Researcher: The target is the PTS lactose/cellobiose transporter subunit IIA from Bacillota: MNEKDAEKAMELIYIAGNAKSIALQAIMLAEGGKIKEAREKYKESKEELHKAHEIQTGLLNREVNGETIEKTILLIHAQDHFMSASTVIELTERFIKIYENK

The starting binder is a nanobody of 124 residues: QVQLVESGGGLVQPGGSLRLSCVASGFTVSEYDMVVLGWFRQAPGKEREGLSLILVDEGGLTSYSDSVKGRFTISRDNAKNTVYLQMNSLKPEDTAVYYCVAWVFPNRKKYTYWGQGTQVTVSS

A model of the two together, with the target as the first chain:
Amino acid sequence: MNEKDAEKAMELIYIAGNAKSIALQAIMLAEGGKIKEAREKYKESKEELHKAHEIQTGLLNREVNGETIEKTILLIHAQDHFMSASTVIELTERFIKIYENK
Amino acid sequence: QVQLVESGGGLVQPGGSLRLSCVASGFTVSEYDMVVLGWFRQAPGKEREGLSLILVDEGGLTSYSDSVKGRFTISRDNAKNTVYLQMNSLKPEDTAVYYCVAWVFPNRKKYTYWGQGTQVTVSS
């Protein structure tokens, strides 16, 4: 496994995990009635997910350009983290809206 | 200061086994958002290649390069802050300097620490 590819996979895991954590914090703020703060945290989670998306896109572009990337469990796990974060963030605004209307 | 110290290298015949150890000191896993430990190697004239990694914070998820899958096993002893590489069915092509590595992620920064390496020689 190439050292650079391993580092990118680990960065994707870390940044995607952070984006998900921020989104969960946004939901917790909304649960406590802090809707404005929740929406600020939600925006922060989307910005963090964008950074993770840039890493993912960079890996795809290398494969499209004919570079071989070893598809290890580490890389697959990184994609799982990205999709998990994306899913949670996609739902976060809906949860904020639910608590806002209470 | 994070320090990694490898041991267990040496001379072994083809088909033999070795167990490498890496003792990590100077850090506490809970101080970091994410910790990854692993093993790389570098043969003369080649780029350093990753062999196996273990993600400490995710139930010890392990990952292997195709070149060693099925022959090498990474494991960790949390109590001793030690990571191991069990190397079975060794081949002359496995001759290299083996390095322990740690990637730690505090506060969105990445830090990489390498051991000094241990020589493994597979020869008749």

How does it sit on the target?

Modeller: Every structure and binding outcome here is computed, not measured. Numbering runs sequentially along each chain, without an antibody scheme.

The nanobody covers a mostly helical surface. Its Met34 and Val36 in CDR1, with Trp103 and Phe105 in CDR3, gather around target Met10, and Met34 and Phe105 also reach target Tyr14. CDR2 lies against target Ile73, Leu74 and His77. Binder Arg48, Arg108 and Lys110 form salt bridges with target glutamates.

Researcher: With lysine in place of binder Leu55, does binding go down?

Modeller: Yes, predicted binding falls sharply. Leu55 in CDR2 rests against target Leu74, whereas the mutant has no reliable placement, so its contacts are unknown. A charge probably sits poorly beside that hydrophobic residue. The starting design remains our baseline, the best so far.

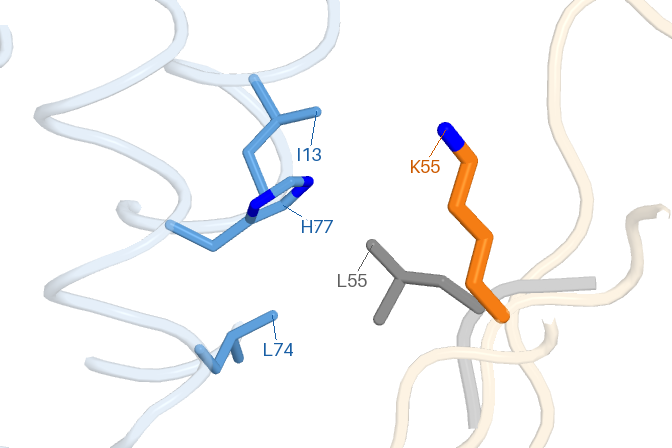
Lysine (orange) in place of binder Leu55 (gray), overlaid on the earlier pose, with target Ile13, Leu74 and His77 (blue). The close-ups each come from a single predicted structure, whose polar contacts are dashed; only those that persist from model to model count as bonds in the text.

Researcher: Is the mutant with valine in place of Phe105 worth pursuing?

Modeller: No, it is predicted to bind far worse. The phenylalanine ring spans target Met10, Glu11 and Tyr14. The mutant cannot be placed with confidence, and valine is probably too short to cover that patch.

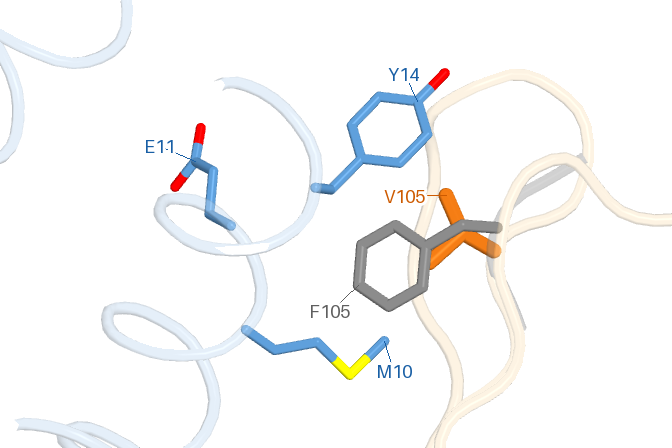
Valine in place of Phe105, with target Met10, Glu11 and Tyr14.

Researcher: Does isoleucine in place of Met34 strengthen binding?

Modeller: No, modelled binding gets much weaker. Met34 nestles against target Met10, Ile13 and Tyr14, and no dependable arrangement emerges for the mutant. Isoleucine is also hydrophobic, but its branched shape may not fit where flexible methionine does.

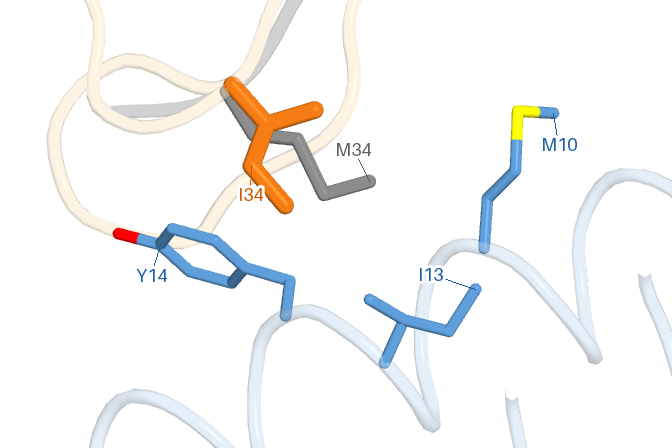
Isoleucine in place of Met34, overlaid on the earlier pose, with target Met10, Ile13 and Tyr14.

Researcher: Can I order phenylalanine in place of Leu61 without worrying about losing binding?

Modeller: No, binding is expected to drop. Leu61 in CDR2 lies against target Ile73 and His77. How the mutant sits is uncertain, but a rigid ring may suit that surface less well than leucine.

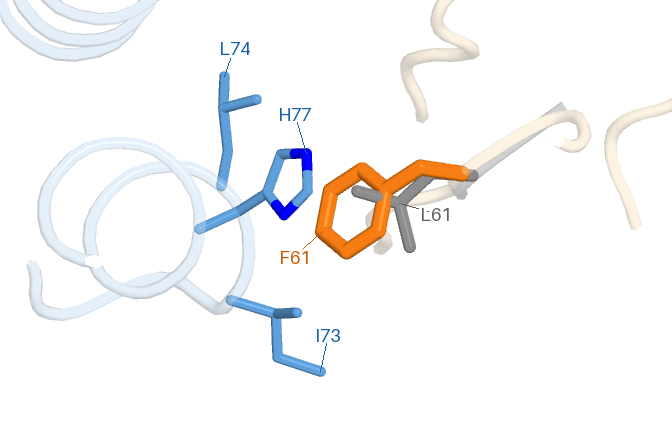
Phenylalanine in place of Leu61, with target Ile73, Leu74 and His77.

Researcher: With leucine in place of Met34, does binding fall?

Modeller: Yes, it falls a long way in the prediction. Methionine's fit against target Met10, Ile13 and Tyr14 gives way to an uncertain complex. Leucine and isoleucine both branch, so the site may need methionine's slender reach.

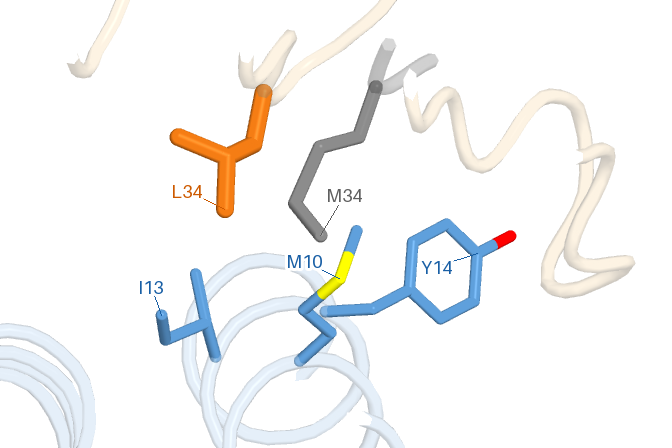
Leucine in place of Met34, with target Met10, Ile13 and Tyr14.

Researcher: Is tyrosine in place of Leu61 worth following up?

Modeller: No, its computed binding is far worse. Leucine's contacts with target Ile73 and His77 have no trustworthy counterpart in the mutant. Tyrosine brings phenylalanine's bulk plus a hydroxyl, which may be costly to bury.

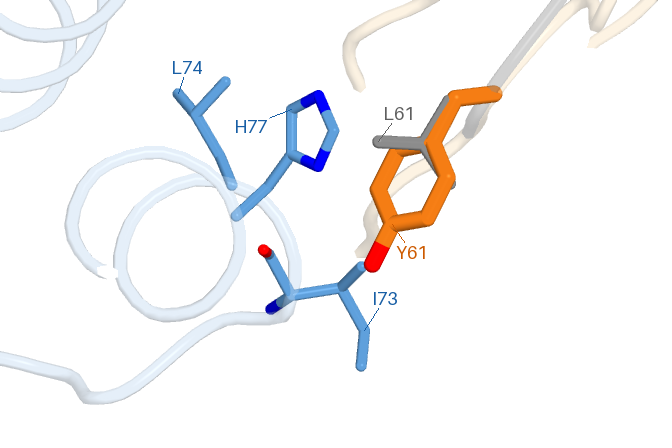
Tyrosine in place of Leu61, overlaid on the earlier pose, with target Ile73, Leu74 and His77.

Researcher: Does glutamine in place of Glu58 tighten binding?

Modeller: No, predicted binding weakens greatly. Glu58 in CDR2 hydrogen-bonds to target His77 and His81 and leans on the former, while the mutant's position is unresolved. Glutamine is similar in size but neutral, which suggests the histidines prefer a carboxylate.

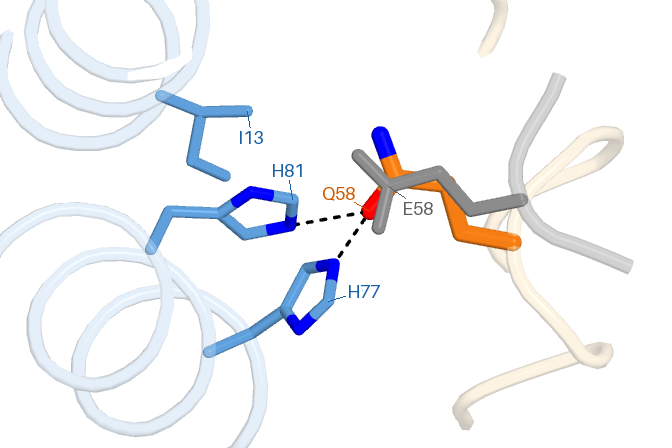
Glutamine in place of Glu58, with target Ile13, His77 and His81.

Researcher: Can I use threonine in place of Leu61 without losing binding?

Modeller: No, the prediction is a drop. The mutant has no convincing placement, and small, polar threonine probably covers target Ile73 and His77 less well than leucine. The baseline is still the starting design.

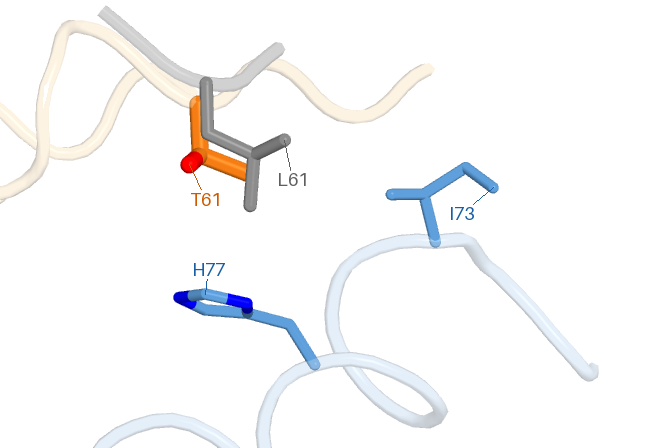
Threonine in place of Leu61, with target Ile73 and His77.

Researcher: With tyrosine in place of Trp103, does binding go down?

Modeller: No, predicted binding goes up instead. Tyrosine keeps tryptophan's packing against target Glu7 and Met10, though not its hydrogen bond to Glu7. Binder Leu53 now reaches target Met10, while binder Arg108 loses its contacts with target Tyr14 and Glu48. The smaller ring may settle more comfortably, but these mixed changes do not clearly explain the gain. Tyr103 joins the baseline.

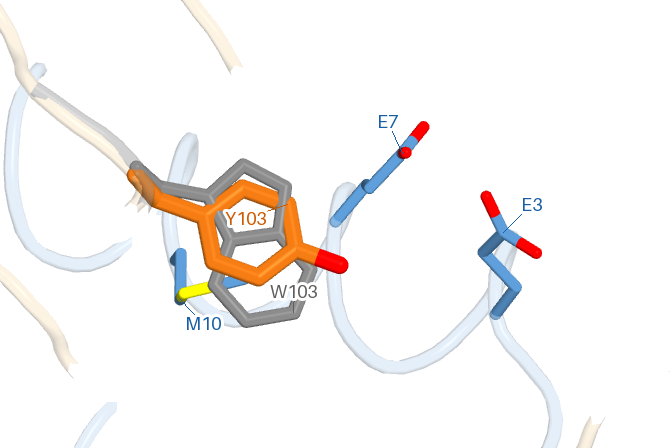
Tyrosine in place of Trp103, with target Glu3, Glu7 and Met10.

Researcher: On that baseline, is valine in place of Glu58 worth pursuing?

Modeller: No, it is modelled as binding far worse. No reliable complex emerges, and valine's side chain cannot make glutamate's hydrogen bonds to target His77 and His81, a plausible reason for the loss.

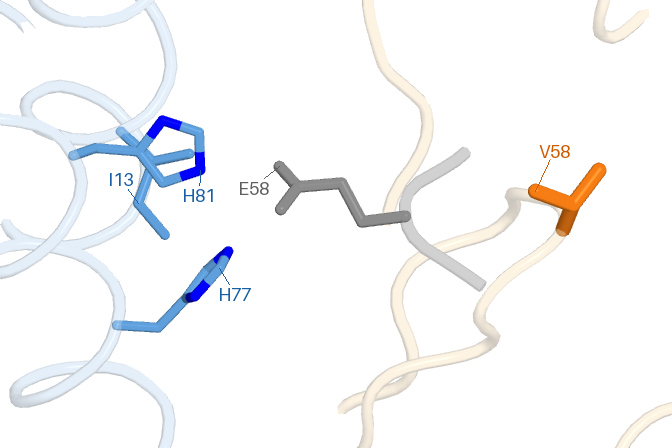
Valine in place of Glu58, overlaid on the earlier pose, with target Ile13, His77 and His81.

Researcher: Does isoleucine in place of Val29 strengthen binding?

Modeller: No, computed binding gets much weaker. Val29 in CDR1 has no lasting contact with the target, and the mutant's placement is uncertain, so contacts offer no explanation. The extra bulk might disturb the loop's shape.

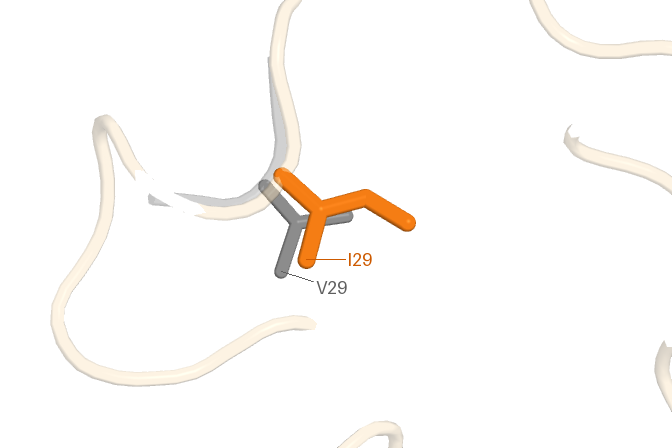
Isoleucine in place of Val29, overlaid on the earlier pose, with no target residue close enough to draw.

Researcher: Can I order lysine in place of Thr112 without risking binding?

Modeller: Yes, binding is expected to improve. Thr112 in CDR3 has no steady partner on the target, whereas lysine forms salt bridges with target Glu3 and Glu7 and lies along the latter. Binder Tyr103 also gains a hydrogen bond to target Glu7, though binder Leu53 leaves target Met10. Matching this acidic patch with a positive charge is the likely benefit. The baseline now carries Tyr103 and Lys112.

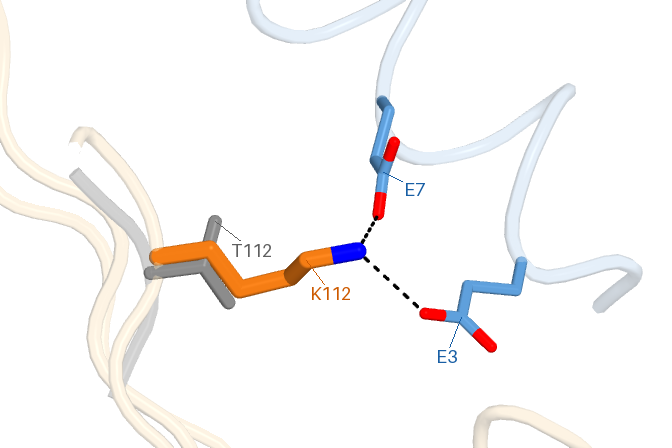
Lysine in place of Thr112, with target Glu3 and Glu7.

Researcher: With histidine in place of Phe105, does binding decline?

Modeller: Yes, predicted binding declines steeply. Phenylalanine covers target Met10, Glu11 and Tyr14, but the mutant cannot be positioned reliably. Histidine is smaller and more polar, so together with valine it suggests that both size and hydrophobicity matter here.

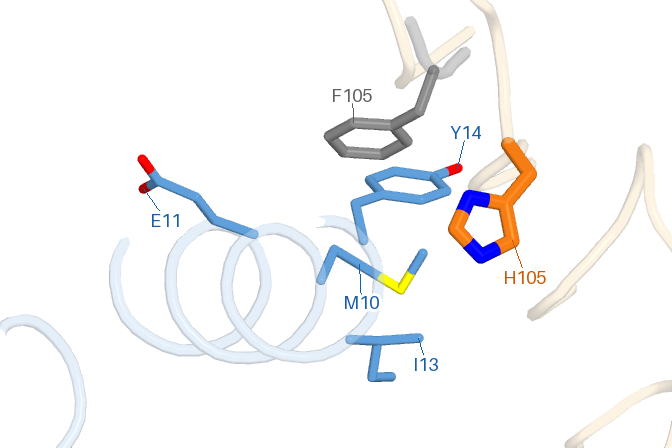
Histidine in place of Phe105, with target Met10, Glu11, Ile13 and Tyr14.

Researcher: Is leucine in place of Glu58 worth taking further?

Modeller: No, it is predicted to bind far worse. The hydrogen bonds to target His77 and His81 disappear, and leucine finds no stable contact. Binder Ser63 also loses its packing against target Ile73, as does binder Lys112 against target Glu7. All three replacements remove the carboxylate, which points to that group as important.

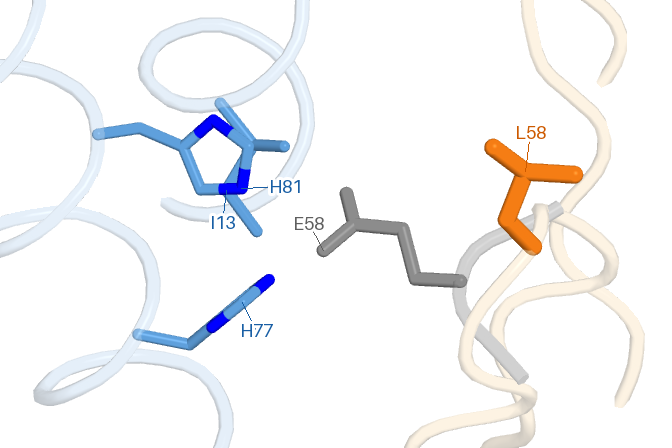
Leucine in place of Glu58, with target Ile13, His77 and His81.

Researcher: Does lysine in place of Pro106 strengthen binding?

Modeller: Yes, it strengthens modelled binding. Pro106 in CDR3 rests on target Tyr14, which lysine only grazes. Nearby, binder Arg108 gains a salt bridge with target Glu44, although it also approaches the similarly charged target Lys51, and binder Lys112 loses its packing against target Glu7. The benefit may be indirect, with the loop freer to adjust without proline. Lys106 joins Tyr103 and Lys112 in the baseline.

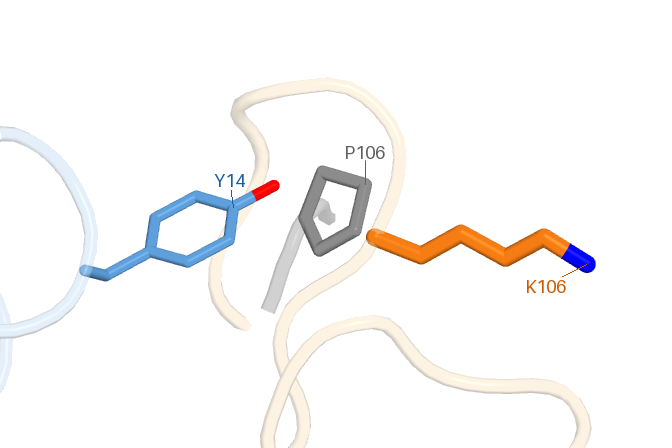
Lysine in place of Pro106, with target Tyr14.

Researcher: Can I order aspartate in place of Asn107 without losing binding?

Modeller: Yes, binding is expected to hold about steady. Either residue hydrogen-bonds to target Tyr14 through the CDR3 backbone, which probably explains why the swap matters little. The baseline keeps asparagine.

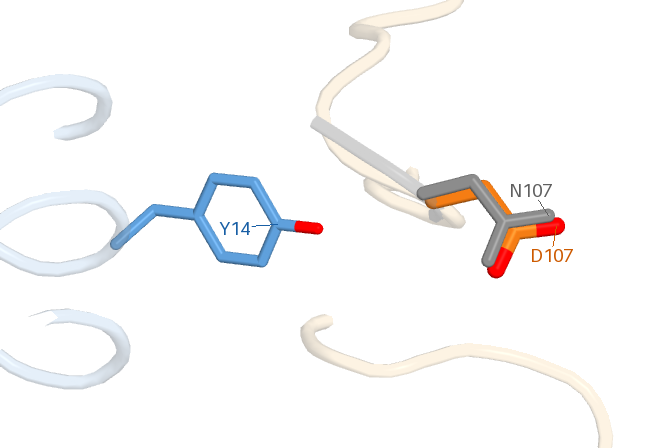
Aspartate in place of Asn107, with target Tyr14.

Researcher: With methionine in place of Val36, does binding go down?

Modeller: Yes, computed binding drops heavily. Valine touches target Met10, and methionine reaches target Leu74 as well, while binder Leu53 regains target Met10. However, the salt bridges from binder Arg48 to target Glu3 and from binder Arg108 to target Glu44 are lost. The longer side chain may shift the nanobody, costing more than the added packing returns. Val36 stays.

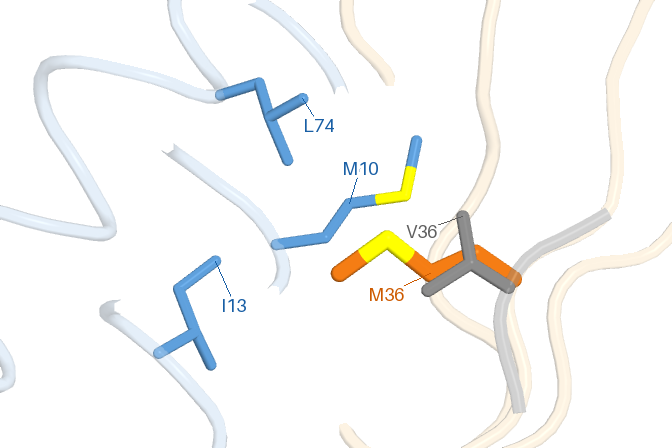
Methionine in place of Val36, with target Met10, Ile13 and Leu74.

Researcher: Is leucine in place of Val35 worth pursuing?

Modeller: Not for binding, which is essentially unchanged in the prediction. Neither side chain at this CDR1 position keeps contact with the target, although both neighbours do. The baseline retains valine.

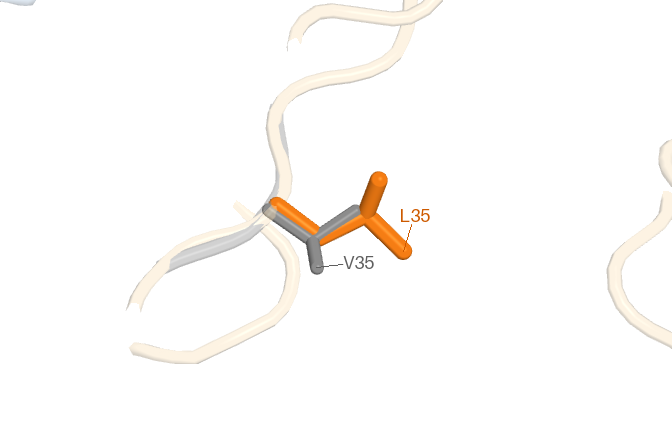
Leucine in place of Val35, with no target residue close enough to draw.

Researcher: Does tryptophan in place of Met34 make binding stronger?

Modeller: No, predicted binding gets weaker. Like methionine, tryptophan meets target Met10, Ile13 and Tyr14, but binder Phe105 loses contact with target Glu11. The large ring may crowd the patch they share, so methionine stays.

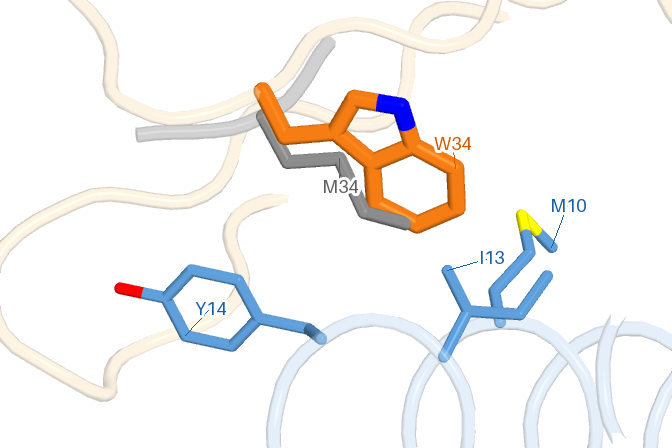
Tryptophan in place of Met34, with target Met10, Ile13 and Tyr14.

Researcher: Which design is best overall?

Modeller: The one with tyrosine in place of Trp103, lysine in place of Pro106 and lysine in place of Thr112. It is predicted to bind far better than the start, with a confidently modelled interface. Its sequence is: QVQLVESGGGLVQPGGSLRLSCVASGFTVSEYDMVVLGWFRQAPGKEREGLSLILVDEGGLTSYSDSVKGRFTISRDNAKNTVYLQMNSLKPEDTAVYYCVAYVFKNRKKYKYWGQGTQVTVSS

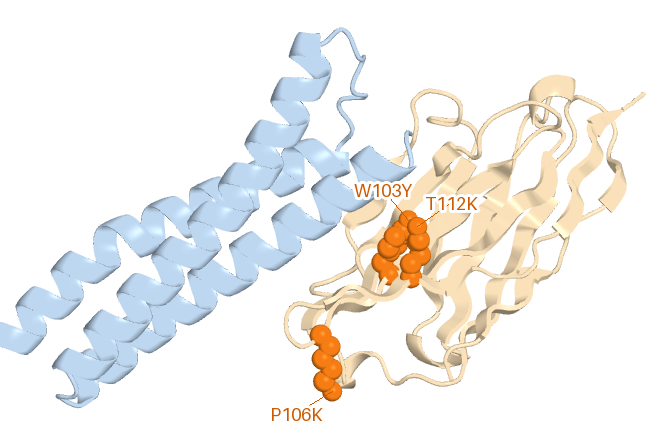
The final complex, with the target pale blue, the binder pale orange and the side chains that differ from the start as orange spheres.

Researcher: What does this target want from a binder?

Modeller: The predictions favor closely fitted packing around target Met10, Ile13 and Tyr14. On the binder, that means flexible methionine at 34, compact valine at 36, phenylalanine at 105 and tyrosine over tryptophan at 103.

Around that patch, they favor positive charge. Binder Arg48, Lys110 and Lys112 meet the acidic stretch of target Glu3, Glu7 and Glu11, while binder Arg108 pairs with target Glu44 and Glu48, perhaps helped by lysine at 106.

In CDR2, they favor keeping Leu61 against target Ile73 and His77. Binder Leu55 and Glu58 are also worth keeping, given how their replacements fare, although neither shows a steady contact in the final model.

They argue against branched or bulky residues at 34, methionine at 36, lysine at 55, loss of the acid at 58, rings or threonine at 61, and smaller residues at 105. Even a conservative swap away from the contacts, such as isoleucine at 29, can cost a great deal of predicted binding.